A phenylalanine on a strand of bacterial ribosome-binding factor A sat amid the surface covered by this nanobody, with residues of both CDR2 and CDR3 resting against it. Every structure and outcome described here was computed, and none was measured in a laboratory.

The target sequence was: MLDYKRTDRIGALMQREISDILQRQIKDPRVGFCTVTHVEVSNDLRHAKVRVSIMGDENQRQNSMAGLKNAAGFIRREIGQRLSLRYTPEIRFIRDKSVDYILTVDKLLKEIETEYGKGARVKKLY

The starting nanobody was: QVQLVESGGGLVQAGGSLRLSCAASGSISSKWIAGWYRQAPGKERELVAAITSNGRTAYADSVKGRFTISRDNAKNTVYLQMNSLKPEDTAVYYCNFQDGGNVFIINDPDAYWGKGTPVTVSS

Residues are numbered sequentially along each chain, not by an antibody scheme. At the start, the binder's CDR3 paired backbone to backbone with target Gly32 and Cys34, on either side of that phenylalanine, Phe33, and reached the helix bearing target Gln23. CDR2 lay across target Phe33 and Met55. Each step altered the working design, meaning the best one found so far.

The first step was I51W, at a CDR2 isoleucine that only grazed target Phe33. For this variant, binding was expected to be weaker than the starting design's. No reliable pose emerged, so there were no contacts to explain it, although the bulky indole may have disturbed the packing beneath CDR2. Ile51 stayed.

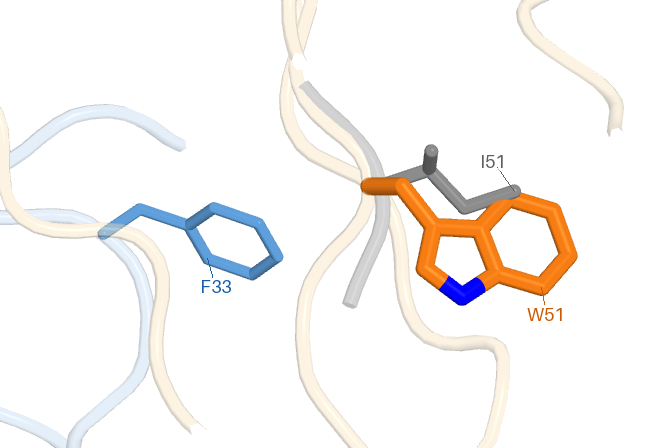
I51W is laid onto the earlier design's pose near target Phe33, with the old side chain in gray, the new one in orange and target residues in blue. Only one of the repeated predictions is pictured each time, with dashes for its possible hydrogen bonds; the text counts only contacts that most of the models share.

F104G removed a CDR3 side chain that lay against target Phe33, at a residue whose backbone hydrogen-bonded to target Gly32 and Cys34. Carrying it, the nanobody was predicted to be a far weaker binder than the working design. It could not be placed with confidence. Glycine can still form those backbone bonds, so the lost ring and added flexibility were the likely causes.

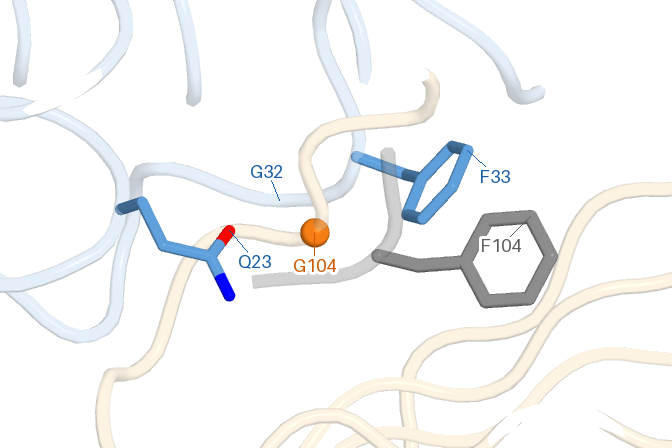
F104G is shown with target Gln23, Gly32 and Phe33.

T52R replaced a CDR2 threonine that rested on target Phe33. The substitution was predicted to benefit binding, and it entered the working design. Arg52 covered target Gly32 as well as Phe33, while binder Arg56 eased off the ring. The long, flexible side chain probably reached surface that threonine could not.

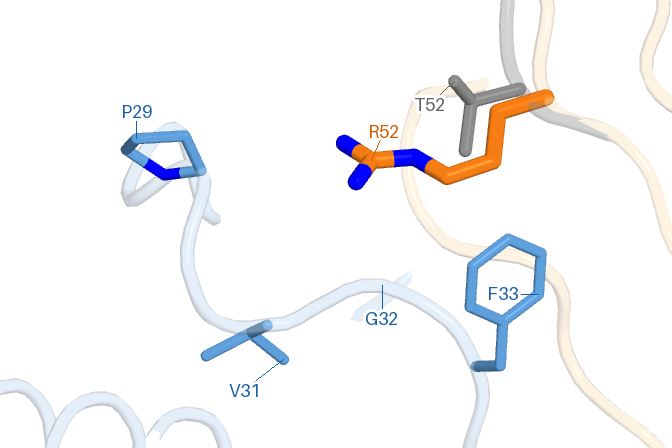
T52R is shown with target Pro29, Val31, Gly32 and Phe33.

Next came I51L/A58Y in CDR2, where Ile51 brushed target Phe33 and Ala58 sat against target Phe33 and Met55. The computed outcome for binding was a large decline, and the pair was dropped. There was no dependable pose. Tyrosine may have been too large for alanine's space, but the two substitutions could not be judged separately.

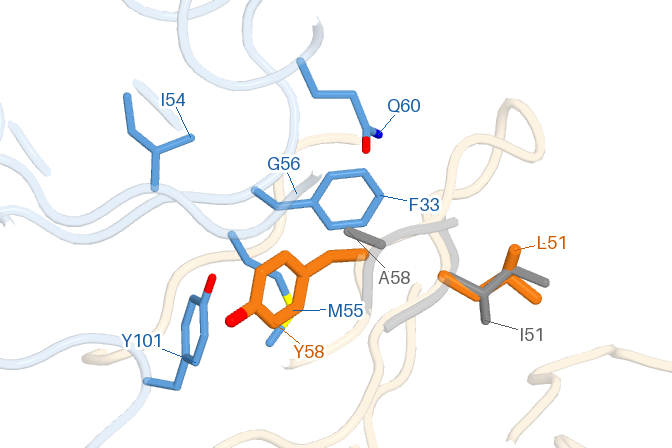
I51L/A58Y is laid onto the earlier pose among target residues including Phe33, Met55 and Gln60.

G100A added a methyl group to a CDR3 glycine in marginal contact with target Arg24. Binding was expected to be on par with the working design's, and Gly100 was retained. The Ala100 backbone hydrogen-bonded to Arg24, but such a bond may gain little when it merely replaces bonds to water.

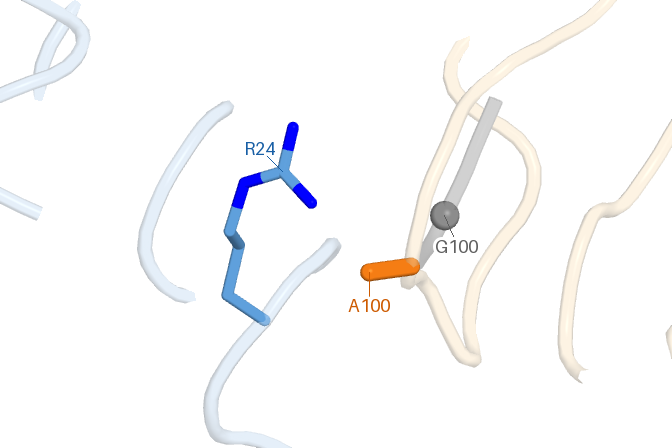
G100A is shown beside target Arg24.

R52Y put an aromatic ring in place of the binder arginine lying over target Gly32 and Phe33. With it, the nanobody was predicted to bind far more weakly, so Arg52 remained. No convincing complex was found. Since both threonine and arginine had been accommodated here, the broad, rigid ring was plausibly the wrong shape.

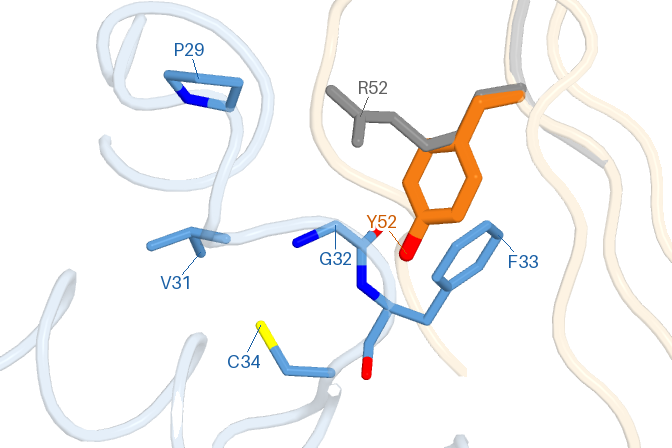
R52Y is laid onto the earlier pose beside target Pro29, Val31, Gly32, Phe33 and Cys34.

F104I returned to the binder phenylalanine that touched target Phe33 and paired with the backbone on either side. It was predicted to be highly detrimental to binding and was set aside. The pose was uncertain. Isoleucine is hydrophobic and suits strands, so this result, alongside glycine's, suggested a need for the flat aromatic ring itself.

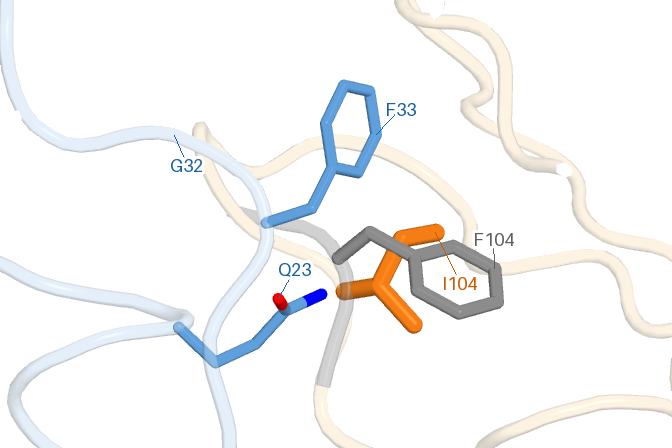
F104I is shown with target Gln23, Gly32 and Phe33.

G100R/G101E charged two CDR3 glycines, the first lightly touching target Arg24 and the second target Gln23 and Arg24. The modelled outcome was a decline in binding, and both glycines stayed. Glu101 formed a salt bridge with target Lys27, while Arg100 only skimmed Gln23. Elsewhere, binder Asp99 and Asn102 lost backbone hydrogen bonds to target Arg24 and Gln23, respectively, and binder Val103 left target Gly32. One or both substitutions probably reshaped the loop, costing more than the salt bridge returned.

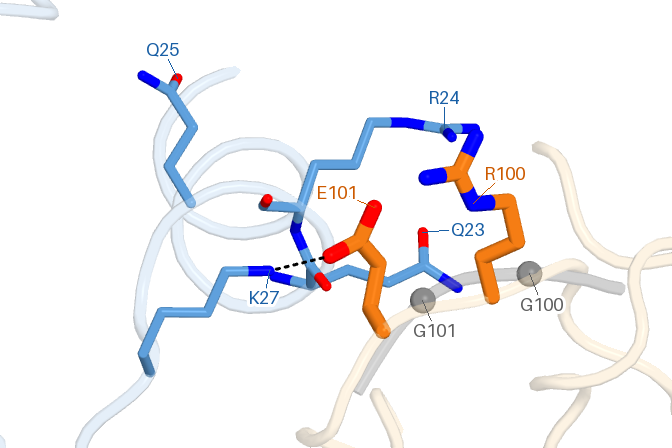
G100R/G101E is shown with target Gln23, Arg24, Gln25 and Lys27.

V103L lengthened a CDR3 valine nestled against target Leu22, Val31 and Gly32. For this variant, binding was expected to be far weaker than the working design's, and it was discarded. No trustworthy pose was obtained. Leucine has an extra carbon and branches farther from the backbone, which a snug hydrophobic recess might not accept.

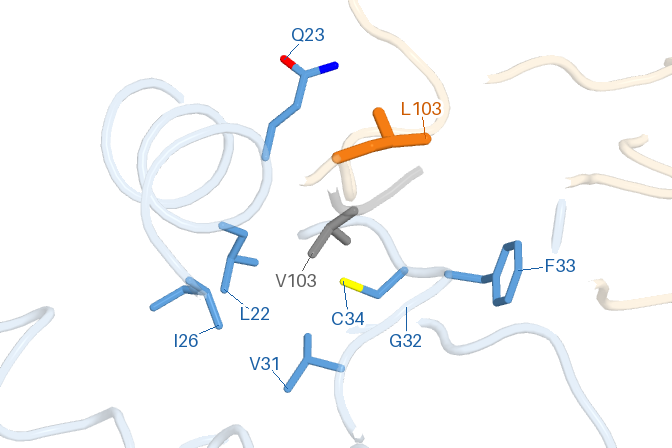
V103L is laid onto the earlier pose among target residues including Leu22, Ile26, Val31 and Gly32.

A50W enlarged a CDR2 alanine that sat directly against target Phe33. Carrying it, the nanobody was predicted to be a much weaker binder, so Ala50 was kept. Its position on the target was unresolved. Where a methyl group already reached the ring, an indole probably had no room.

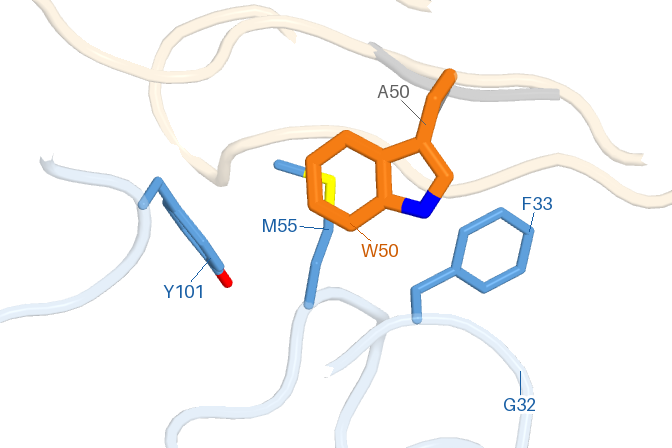
A50W is laid onto the earlier pose near target Gly32, Phe33, Met55 and Tyr101.

V103I revisited the binder valine in contact with target Leu22, Val31 and Gly32. It was predicted to be detrimental to binding, and valine stayed. Ile103 held on to Leu22 and Val31 but not Gly32. Isoleucine shares valine's branching next to the backbone, which may explain why it fared less badly than leucine, yet its extra carbon still seemed too much.

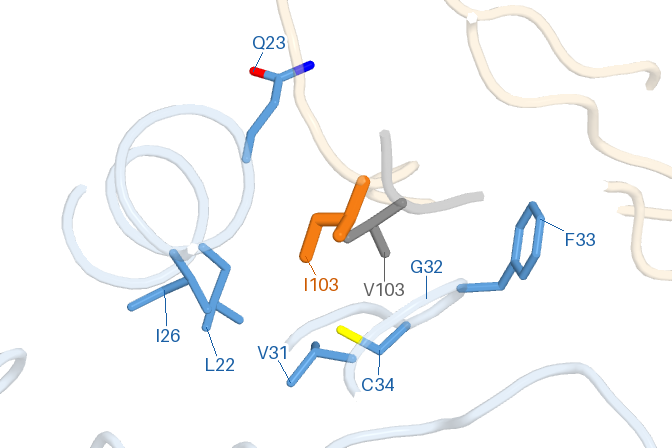
V103I is shown among target residues including Leu22, Ile26, Val31 and Gly32.

R56E reversed the charge of a CDR2 arginine that by now made only glancing contact with target Pro29 and Phe33. The computed outcome for binding was a large improvement, and R56E joined T52R in the working design. Glu56 lay against Phe33 and hydrogen-bonded to target Gln60. Binder Arg52 gained a hydrogen bond to the backbone of target Val31, although binder Val103 lost its contact with target Gly32. Besides making its own contacts, glutamate may have steadied Arg52 by replacing a nearby positive charge with a negative one.

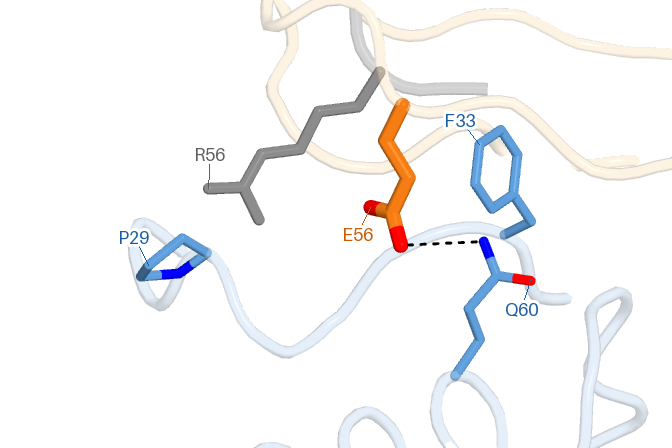
R56E is shown with target Pro29, Phe33 and Gln60.

A58G took away the binder methyl group that met target Phe33 and Met55. Binding was expected to be weaker than the working design's, so Ala58 remained. Gly58 made only faint contact with those two residues and target Gln60. The substitution probably left a small hydrophobic gap and loosened the backbone.

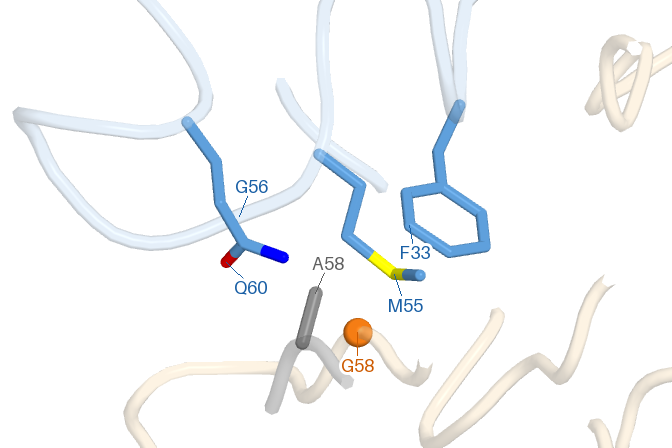
A58G is shown with target Phe33, Met55, Gly56 and Gln60.

Y59S shrank a CDR2 tyrosine that scarcely reached target Met55. With it, the nanobody was predicted to bind about as well as the working design, which kept Tyr59. Ser59 touched Met55 just as lightly, suggesting that the ring contributed little to the interface.

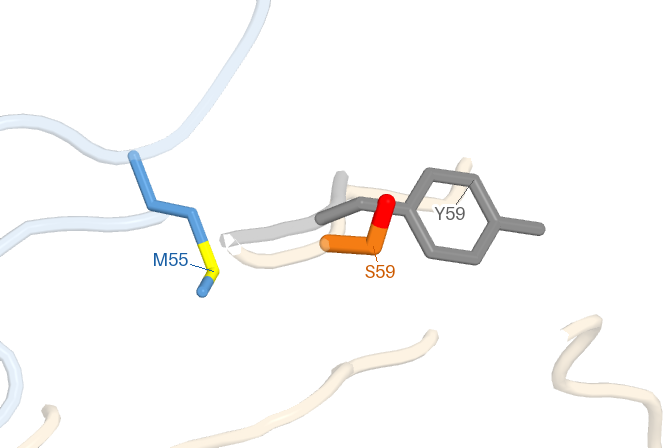
Y59S is shown beside target Met55.

D108S removed the charge from a CDR3 position that hydrogen-bonded to target Gln23. It was predicted to be neutral for binding, and the working design was left unchanged. Ser108 preserved the bond, and binder framework residue Glu46 picked up a contact with target Ile102. A hydroxyl apparently served the uncharged glutamine as well as a carboxylate did.

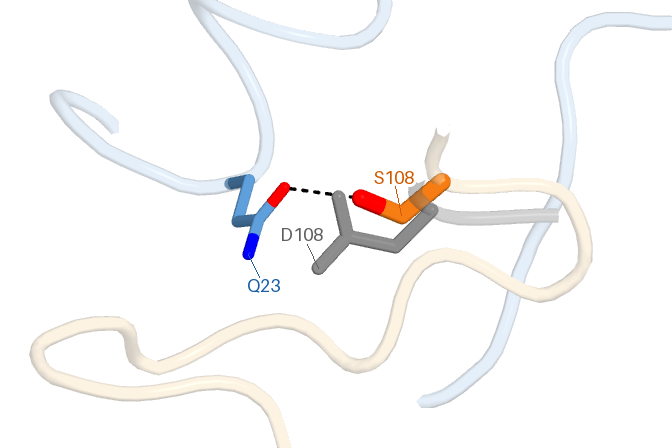
D108S is shown beside target Gln23.

F104P placed proline where the binder's ring met target Phe33 and its backbone bonded to target Gly32 and Cys34. The modelled outcome was a steep decline in binding, and Phe104 stayed. No pose could be assigned with confidence. Like glycine and isoleucine, proline lacks the aromatic ring, and its missing amide hydrogen probably broke the backbone pairing too.

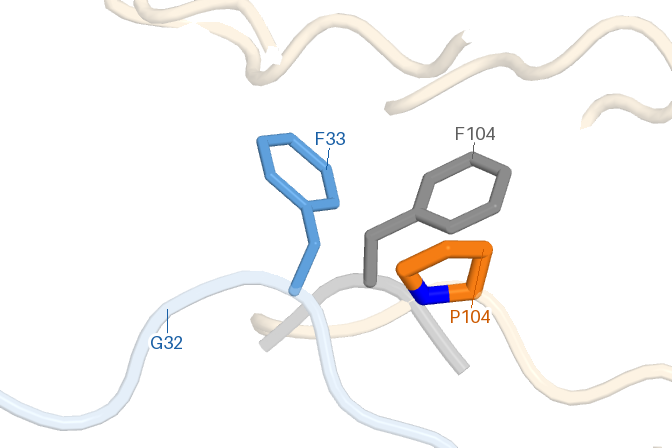
F104P is shown with target Gly32 and Phe33.

I33A/D108S changed binder Ile33, a CDR1 residue with no consistent target contact, together with the aspartate bonded to target Gln23. For this variant, binding was expected to be stronger than the working design's, and both substitutions were adopted. Ala33 likewise made no lasting contact, and Ser108 kept its bond. The backbone of binder Asp99 gained a hydrogen bond to Gln23, while binder Asn102 settled against target Lys27 and bonded to the backbone of target Asp28. Because D108S alone had been neutral, I33A or the combination was probably responsible, perhaps by giving CDR3 room to settle. I33A was never tried alone.

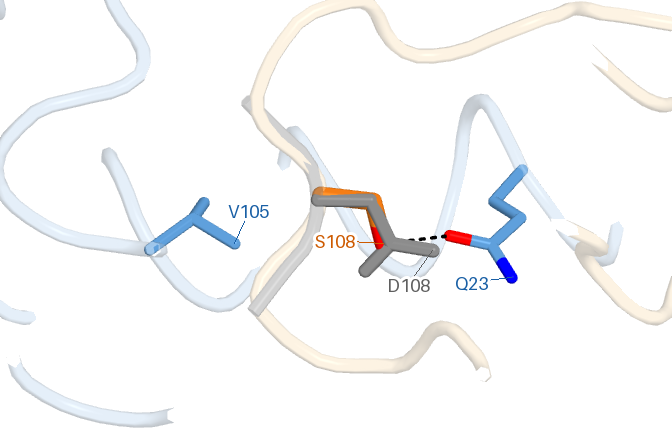
D108S is shown with target Gln23 and Val105, with the old binder laid onto the new pose.

The best design overall was T52R/R56E/I33A/D108S. It had a confidently modelled interface and was predicted to bind far better than the starting nanobody.

Its sequence was: QVQLVESGGGLVQAGGSLRLSCAASGSISSKWAAGWYRQAPGKERELVAAIRSNGETAYADSVKGRFTISRDNAKNTVYLQMNSLKPEDTAVYYCNFQDGGNVFIINSPDAYWGKGTPVTVSS

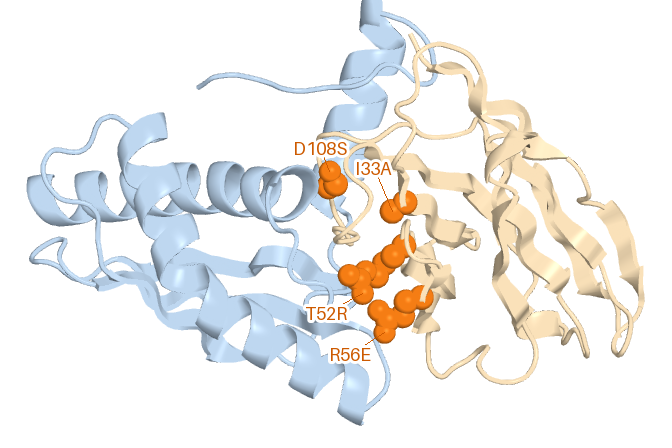
The final complex is shown with the target in pale blue, the binder in pale orange and the side chains that differ from the start as orange spheres.

Taken together, the predictions favored a binder that enclosed target Phe33 closely and paired with the backbone around it. In CDR3, that meant an aromatic Phe104, backbone hydrogen bonds from Phe104 and Ile106, and a compact Val103 against target Leu22, Ile26 and Val31. In CDR2, it meant small alanines at 50 and 58, a flexible arginine at 52 reaching the backbone of target Pro29 and Val31, and a glutamate at 56 bonding to target Gln60. Binder position 108 could engage target Gln23 with either aspartate or serine, and alanine at binder position 33 was favored alongside the serine. Serine at 59 and alanine at 100 made little difference to the binder.

The predictions disfavored large rings at binder positions 50, 51 and 52, longer side chains at 103, loss of the methyl at 58, and every replacement tried for Phe104. They also argued against charging both glycines at 100 and 101, where a new salt bridge came at the expense of the loop's backbone hydrogen bonds to the target.